A binder at this site faces a mixed chemical problem. Helices and connecting loops display hydrophobic side chains among glutamates and other polar groups, so covering the greasy patches risks stripping water from their neighbors. The target is a zinc ribbon domain-containing protein from the Asgard group, possibly just one domain of it, and the binder is a 123-residue nanobody. All structures and binding effects here are computed, and none is measured.

Target sequence: MDCPVCGRPIIENGEYCKYHDEANSNLYSSYEEWKKALPISWIEYLIEVEERKETGKWVKELIEYFRTIKSL

Starting nanobody: QVQLQESGGGLVQPGGSLRLSCAASGDDASKYIMGWYRQAPGHQRELVAVKSAKYYIYYTESVKGRFTISRDNARKMVYLQMNSLKPEDTAVYYCNAGRFSLSSYDHRLFEYWGQGTQVTVSS

The two are predicted to dock like this:
């Protein structure tokens, strides 16, 4: 099976390649830390993360993929 | 790495207005969600308002419609316009700047604080 974001092979028992799987894990883990400090929704969080220049390309690709499958 | 300096506090009568300013130095302010907290004697510090460089904005319920946060990213400034002030707004107001990391090892919010400016609302 190929990664739905980039077409690389998916990890064993996973949804994404190793790069987008790590990006996905980081994105969710970071959101838990953001929620401790700010009253911020998932959608607001994704907008803030995507706009930042220091956010890595795999995270940005994953966020764009989420918008594609959710028609956001 | 960010230094924050507040100004604009003072003594004002109920119904009056004040504008707080916070100057940031030492880093690119656009990386930070910036805003204001306040602490009255005997109370915990509470979030008042925060604003990211572009999209995110939040106000605590007790100040909605009376306070306005704004930013001038080019001048590295954040402002709090406080209108219709009430005695319960009396507190030390602190500027805050927070930055989030997305590394695989460190997802923490890094925060910096100013020294605070006193706002007193009294007749």

Numbering runs sequentially along each chain, without an antibody numbering scheme. Of the nanobody's binding loops, CDR1 and CDR2 initially lie against the target's stretch from Trp34 to Arg52, while CDR3 reaches Asn26 through Trp34. Every substitution is in the binder, and each design is compared with the baseline, the best design so far.

## Design 1: Position 28

We change aspartate 28 to glycine in CDR1, where the aspartate has no stable target contact. Predicted binding drops, so the starting design remains the baseline. Gly28 makes no contact either, but the backbone hydrogen bond to target Arg52 passes from binder Lys31 to Phe100, and binder Arg99 comes near that same arginine. Repulsion between the positive charges may contribute.

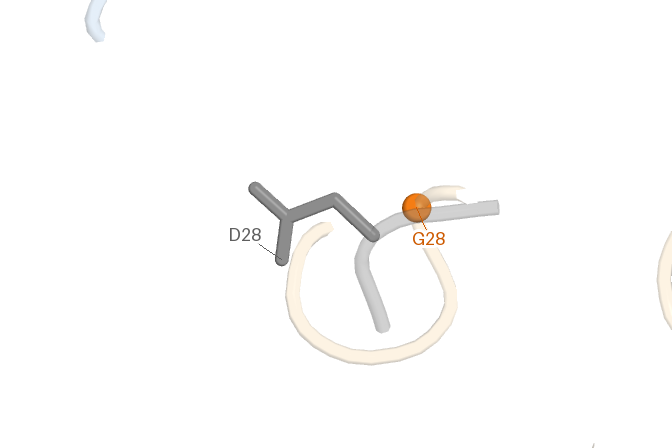
Aspartate 28 to glycine, with old side chains gray, new ones orange and target residues blue, though none of the target is close enough to draw here. Each close-up shows one of several predicted models, with close polar atoms joined by dashes; some don't hold up in repeat predictions, and the text doesn't count them.

## Design 2: Position 104

The substitution is serine 104 to histidine in CDR3, where the serine grazes target Glu22 and Asn26. The modelled grip is about as tight as before, and the baseline stands. Histidine only grazes the same residues, so its ring apparently finds nothing useful to do.

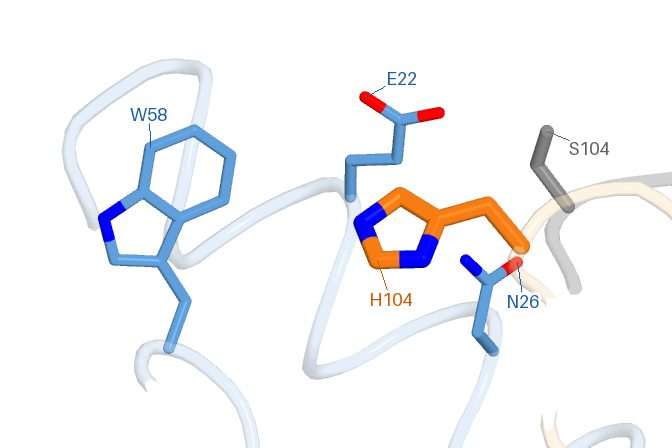
Serine 104 to histidine, with target Glu22, Asn26 and Trp58.

## Design 3: Positions 104, 105 and 106

This design changes serine 104 to aspartate, tyrosine 105 to serine and aspartate 106 to tyrosine. Of the old residues, only Ser104 reaches the target, and lightly. The computed result points to a gain in affinity, and all three substitutions enter the baseline.

Asp104 packs against target Gly56 and Trp58 and hydrogen-bonds to the backbone of Lys57, Trp58 and Val59. These residues begin a helix, where exposed amide NH groups suit a negative carboxylate. Binder Ser105 brushes target Glu22 and Asn26, and the Tyr106 backbone bonds to Asn26. Salt bridges also appear, from binder Lys54 to target Glu51 and binder Arg99 to target Glu54. Capping the helix is a plausible cause, but no substitution is isolated.

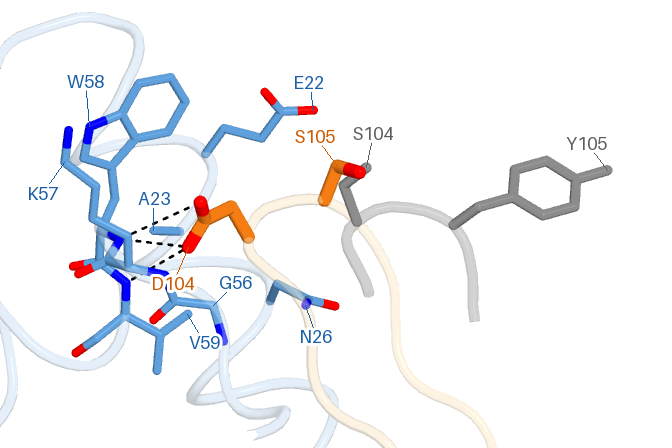
Serine 104 to aspartate and tyrosine 105 to serine, with the old binder laid onto the new pose beside target Glu22, Ala23, Asn26 and Gly56 through Val59.

## Design 4: Positions 28 and 101

We pair aspartate 28 to glycine with serine 101 to isoleucine in CDR3. Neither old residue holds a steady target contact. Predicted binding far outperforms the baseline, and both substitutions are carried forward.

The new residues also lack steady contacts, and a new backbone hydrogen bond between binder Asp104 and target Ala23 hardly explains so large a change. Loop shape may matter. Gly28 alone was unfavorable, but on a different baseline, so we cannot simply credit Ile101.

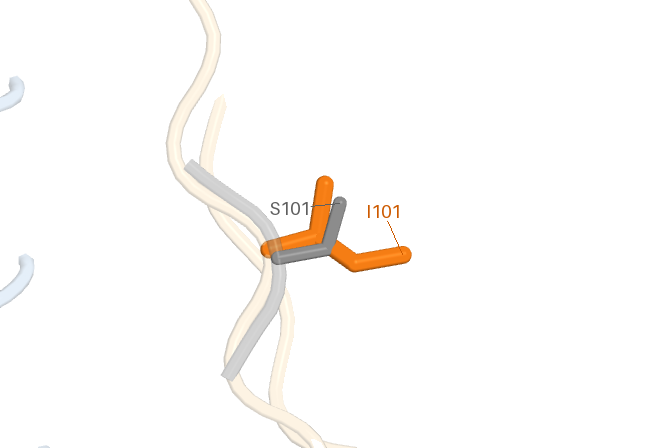
Serine 101 to isoleucine, with no target residue near enough to draw.

## Design 5: Position 103

Next comes serine 103 to glycine, at a CDR3 position that skims target Asn26, Gly56 and Val59. With this substitution, the target is expected to be held more weakly, and we keep the serine.

The pose shifts. The Gly103 backbone bonds to target Ser30, and binder Phe100 gains contacts with Glu48 and Arg52. However, binder Ile33, Val50 and Leu102 lose their packing on target Trp34, Leu38 and Thr55, respectively. A more flexible loop may seat the binder less well.

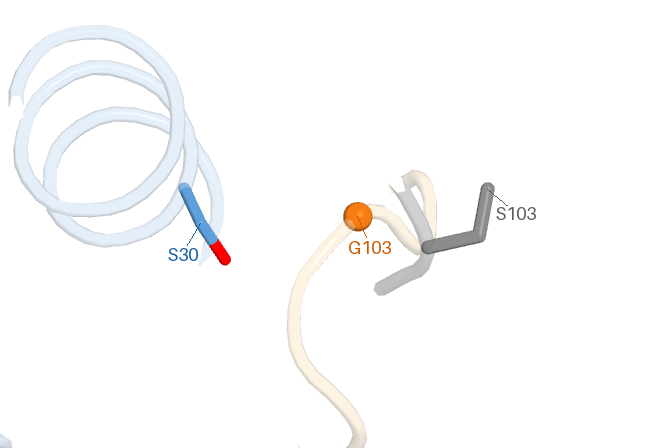
Serine 103 to glycine beside target Ser30, with the old binder laid onto the new pose.

## Design 6: Positions 100 and 106

Here we change phenylalanine 100 to leucine and tyrosine 106 to threonine, both in CDR3. Phe100 packs against target Trp34, while Tyr106 now just brushes Asn26. Computed binding falls, and the baseline is unchanged.

Leu100 still meets the tryptophan, and the Thr106 backbone bonds to target Asn26, as do binder Ser103 and His107. Yet binder Tyr56 leaves target Leu38, and binder Leu102 leaves Ser30 and Thr55. The added hydrogen bonds seem not to repay the lost packing.

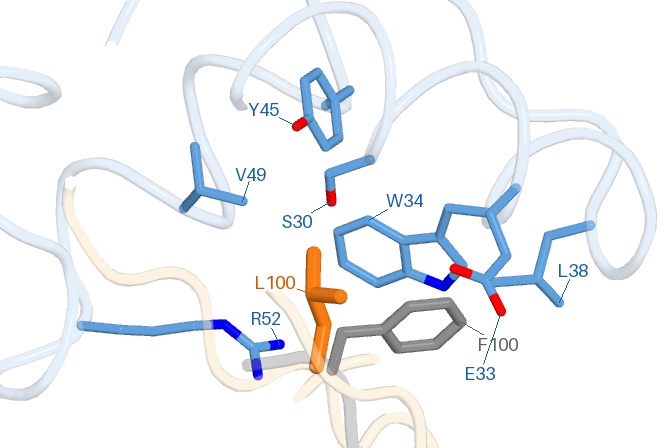
Phenylalanine 100 to leucine, among target residues including Trp34, Leu38, Tyr45 and Val49.

## Design 7: Positions 58, 100 and 106

The substitutions are tyrosine 58 to leucine in CDR2, phenylalanine 100 to alanine and tyrosine 106 to phenylalanine. The old residues rest on target Pro39, pack against Trp34 and graze Asn26, respectively. The predicted grip is far looser, and none is kept. No reliable pose emerges, so new contacts cannot be read. Removing aromatic rings from two separate hydrophobic patches is a plausible cause.

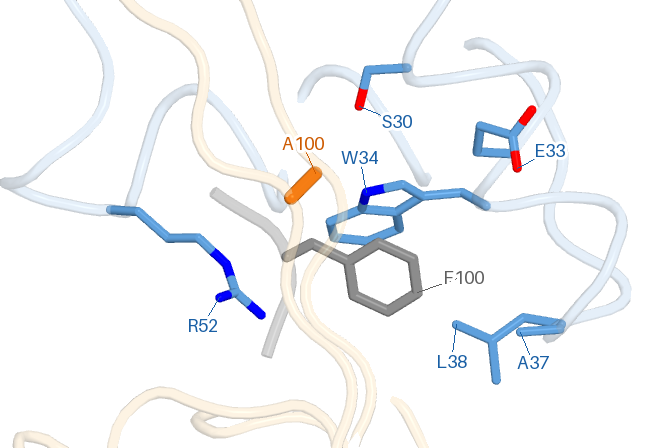
Phenylalanine 100 to alanine, with target residues including Glu33, Trp34, Ala37 and Leu38.

## Design 8: Positions 106, 109 and 110

Within CDR3, we change tyrosine 106 to aspartate, leucine 109 to proline and phenylalanine 110 to tyrosine. Tyr106 and Leu109 lightly touch target Asn26 and Glu33, respectively, and Phe110 has no stable contact. The calculation suggests a large loss in affinity, so the baseline stays.

None of the new residues engages the target steadily. Binder Asp104 loses its backbone bonds to target Ala23 and Asn26, and binder Leu102 comes off Thr55. Proline restricts the backbone and may distort the loop, though the other substitutions could share the blame.

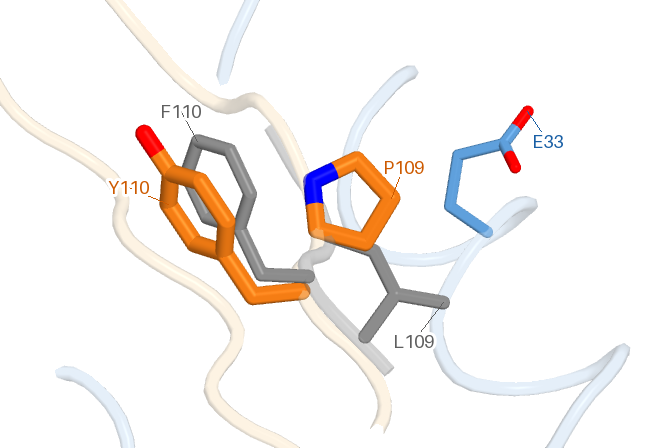
Leucine 109 to proline and phenylalanine 110 to tyrosine, with target Glu33.

## Design 9: Positions 56 and 58

In CDR2, we change tyrosine 56 to valine and tyrosine 58 to asparagine. Tyr56 packs against target Leu38, Ile40, Glu44 and Glu48, and hydrogen-bonds to the Pro39 backbone and, through its own backbone, to Glu48. Binder Tyr58 lies on that proline. Modelled binding falls far short of the baseline, and both tyrosines stay.

Val56 has no lasting contact, and Asn58 only skims target Pro39. Binder Val50 and Tyr55 lose contacts too. Tyrosine offers a broad ring with a polar tip, a combination these smaller residues probably cannot replace.

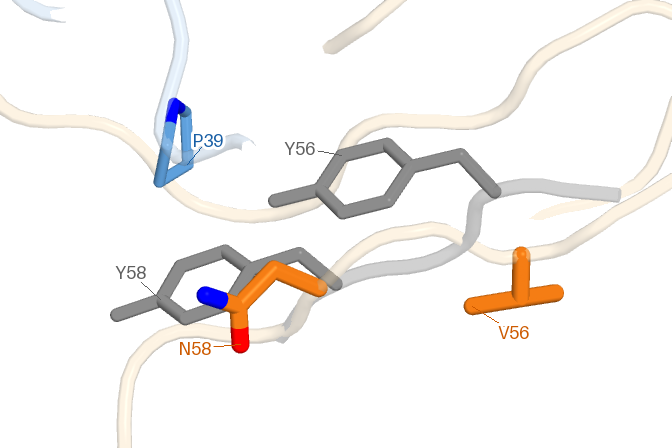
Tyrosine 56 to valine and tyrosine 58 to asparagine near target Pro39, with the old binder laid onto the new pose.

## Design 10: Positions 56, 100 and 102

This design changes tyrosine 56 to isoleucine, phenylalanine 100 to leucine and leucine 102 to phenylalanine. Tyr56 and Phe100 hold the contacts already described. Leu102, in CDR3, nestles among target Asn26, Leu27, Ser30, Val49, Thr55 and Val59, with a backbone bond to Gly56. The target is predicted to be held much more weakly, and the baseline remains.

The model finds no dependable pose. Phenylalanine may crowd the leucine's pocket, but three packing positions change at once, so the cause is unresolved.

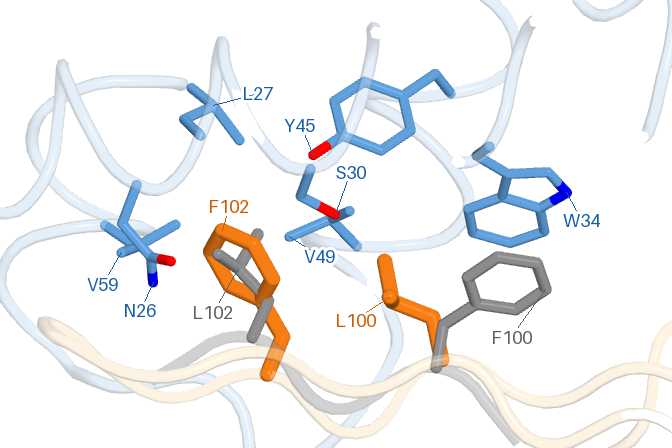
Leucine 102 to phenylalanine and phenylalanine 100 to leucine, with target residues including Leu27, Trp34, Val49 and Val59.

## Design 11: Position 98

We change glycine 98 to isoleucine near the start of CDR3, where the glycine has no steady target contact. Predicted binding rises, and Ile98 joins the baseline. It only brushes target Ala37, while the backbone bond from binder Asp104 to target Ala23 disappears. These contacts explain little, although a branched side chain might steady the loop's base.

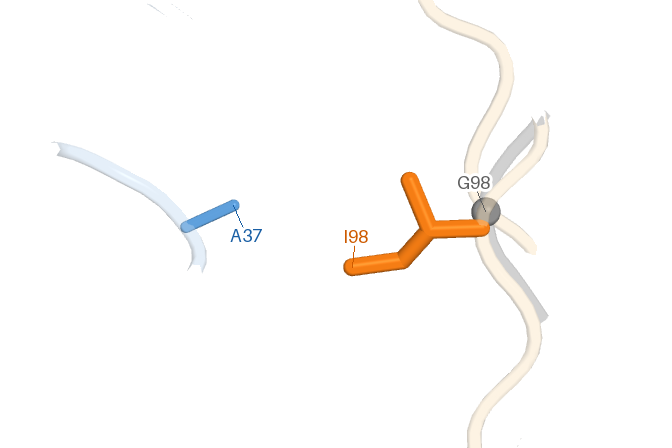
Glycine 98 to isoleucine, beside target Ala37.

## Design 12: Positions 56, 100 and 108

Here the substitutions are tyrosine 56 to methionine, phenylalanine 100 to valine and arginine 108 to threonine. The old residues span the target's Leu38 to Glu48 patch, pack on Trp34 and graze Glu33, respectively. The computed grip is looser, and we carry none forward.

Val100 and Thr108 retain their predecessors' partners. Met56 keeps only the packing on target Ile40 and the backbone bond to Glu48. Its reduced coverage may contribute, as may binder Leu102 slipping off target Ser30.

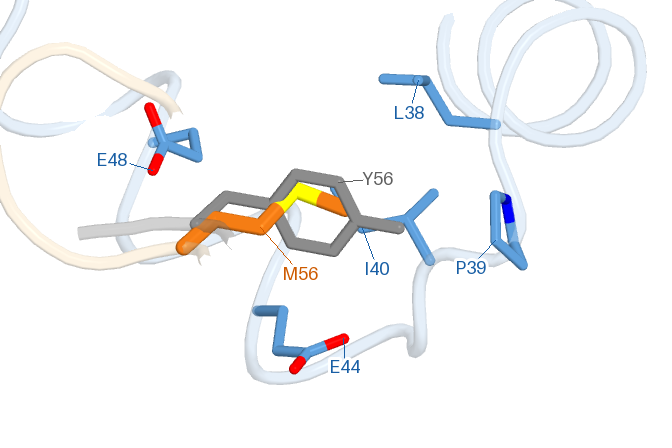
Tyrosine 56 to methionine, with target Leu38, Pro39, Ile40, Glu44 and Glu48.

## Design 13: Position 109

The substitution is leucine 109 to arginine, where the leucine lightly touches target Glu33. The prediction suggests no real difference in affinity, so leucine stays. Arg109 skims target Glu33, Lys36 and Ala37 without forming a salt bridge. A nearby opposite charge apparently offers little at this loosely engaged position.

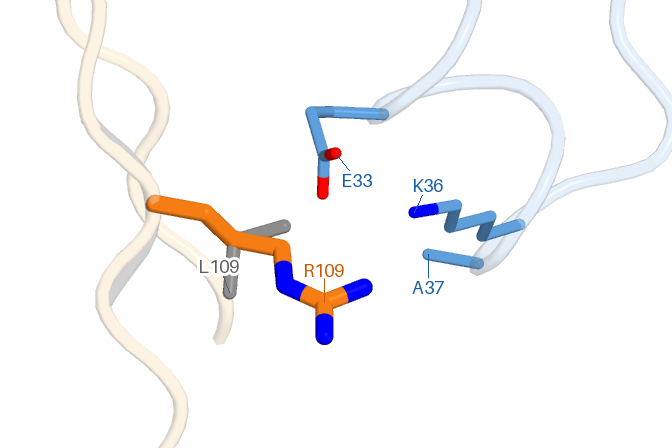
Leucine 109 to arginine, with target Glu33, Lys36 and Ala37.

## Design 14: Positions 100, 104 and 109

We combine phenylalanine 100 to isoleucine, aspartate 104 to tryptophan and leucine 109 to arginine. Phe100 meets target Trp34, Asp104 caps the helix beginning at target Lys57, and Leu109 grazes Glu33. Predicted binding greatly underperforms the baseline, which is retained.

Ile100 still packs on the target tryptophan, and Arg109 remains peripheral. Trp104 packs against target Tyr19, Glu22, Ala23 and Trp58, but the bonds capping the helix vanish. Since Arg109 alone changed little, the lost cap, the lost Phe100 ring or both are likely responsible.

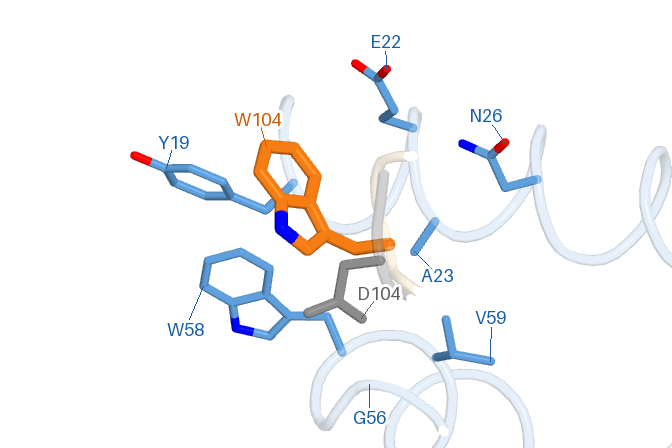
Aspartate 104 to tryptophan, with target residues including Tyr19, Glu22, Ala23 and Trp58.

## Design 15: Positions 55 and 98

This design changes tyrosine 55 to serine in CDR2 and isoleucine 98 to leucine. Tyr55 packs against target Ile47 and Glu51, with a backbone bond to Glu48, and Ile98 brushes Ala37. The target is expected to be held about equally tightly, and the baseline stands.

Ser55 preserves the backbone bond but loses the packing, while Leu98 packs against target Leu38. Either the ring contributes little or the two changes offset each other.

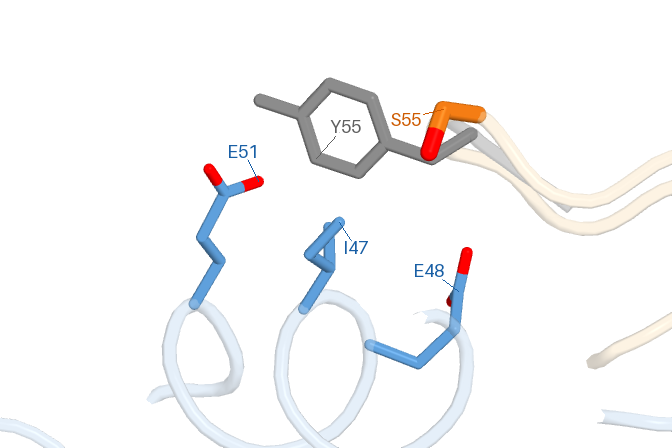
Tyrosine 55 to serine, with target Ile47, Glu48 and Glu51.

## Design 16: Positions 31, 52 and 58

We change lysine 31 to glycine in CDR1, and serine 52 to glutamine and tyrosine 58 to lysine in CDR2. The Lys31 backbone bonds to target Arg52, Ser52 bonds to target Glu48, and Tyr58 covers target Pro39. Modelled binding drops, and all three are set aside.

Gly31 keeps the backbone bond. Gln52 trades its hydrogen bond for packing on target Ile40, and Lys58 bonds to the Pro39 backbone instead of covering the ring. Binder Val50 and Tyr55 also lose contacts, suggesting that CDR2 fits less snugly.

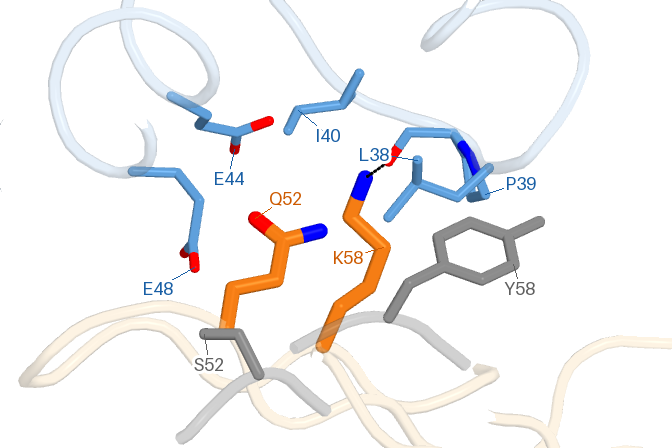
Serine 52 to glutamine and tyrosine 58 to lysine, with target Leu38, Pro39, Ile40, Glu44 and Glu48.

## Design 17: Position 55

Tyrosine 55 to arginine replaces the residue that lies on target Ile47 and Glu51 and bonds to Glu48. The predicted grip is essentially unchanged, so we keep the tyrosine. Arg55 merely grazes target Ile47 and Glu48, with no salt bridge. Together with the serine variant, this suggests a tolerant position.

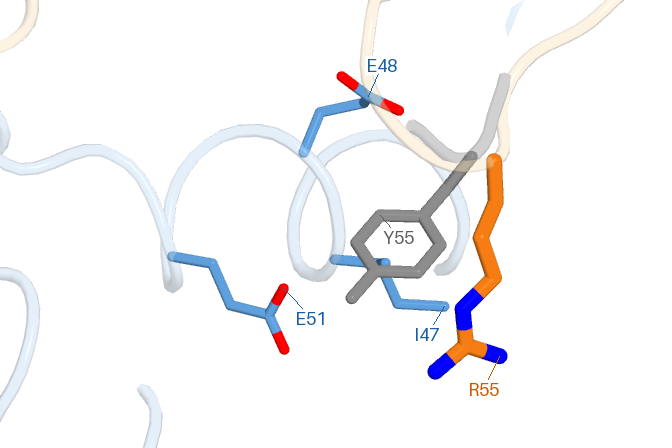
Tyrosine 55 to arginine, with target Ile47, Glu48 and Glu51.

## Design 18: Positions 56 and 103

We pair tyrosine 56 to aspartate with serine 103 to aspartate. Tyr56 covers the target's Leu38 to Glu48 patch, and Ser103 skims target Asn26, Gly56 and Val59. The calculation points to a loss in affinity, and neither is adopted.

The Asp103 backbone bonds to target Asn26, but Asp56 has no stable contact, and binder Val50 and Tyr55 lose contacts as well. A short carboxylate probably suits neither the hydrophobic patch nor its flanking glutamates.

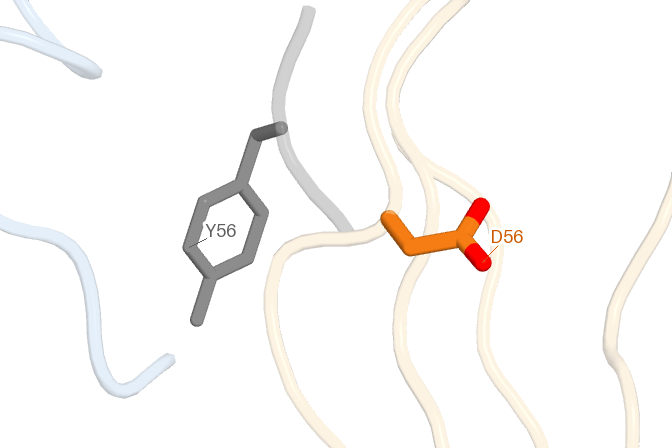
Tyrosine 56 to aspartate, with the old binder laid onto the new pose and no target residue close enough to draw.

## What the target asks of a binder

The best overall is design 11, which has a confidently modelled interface and is predicted to bind far better than the start. It carries Gly28, Ile98, Ile101, Asp104, Ser105 and Tyr106.

Final nanobody: QVQLQESGGGLVQPGGSLRLSCAASGDGASKYIMGWYRQAPGHQRELVAVKSAKYYIYYTESVKGRFTISRDNARKMVYLQMNSLKPEDTAVYYCNAIRFILSDSYHRLFEYWGQGTQVTVSS

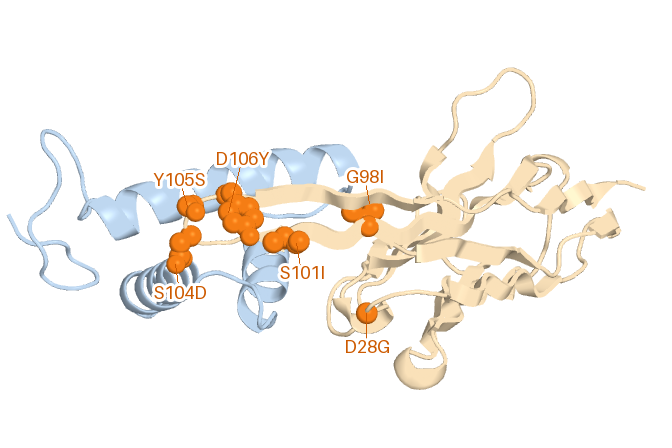
The final complex, with the target pale blue, the binder pale orange and side chains that differ from the start as orange spheres.

The predictions favor a hydrophobic core with well-placed polar contacts. Binder Tyr56 and Tyr58 present aromatic rings to the target's Leu38 to Ile40 loop, supported by binder Ile33, Leu47 and Val50, while the small hydroxyl side chain of binder Ser52 bonds to target Glu48. In CDR3, Phe100 meets target Trp34, Leu102 fills the pocket around target Leu27, Val49 and Val59, and Asp104 offers a carboxylate to a helix's exposed backbone. Every design replacing Tyr56, Tyr58, Phe100, Leu102 or Asp104 is predicted to bind worse, although each also alters other positions.

The predictions also favor a branched hydrophobic residue at binder position 98 and, on the CDR3 carrying Asp104, the pairing of Gly28 with Ile101, despite little direct contact. Binder positions 55 and 109 accept arginine without predicted gain. They disfavor glycine at 103 and, less certainly, proline at 109, smaller replacements for the core aromatic rings, and extra bulk at 102 or in place of the helix-capping aspartate.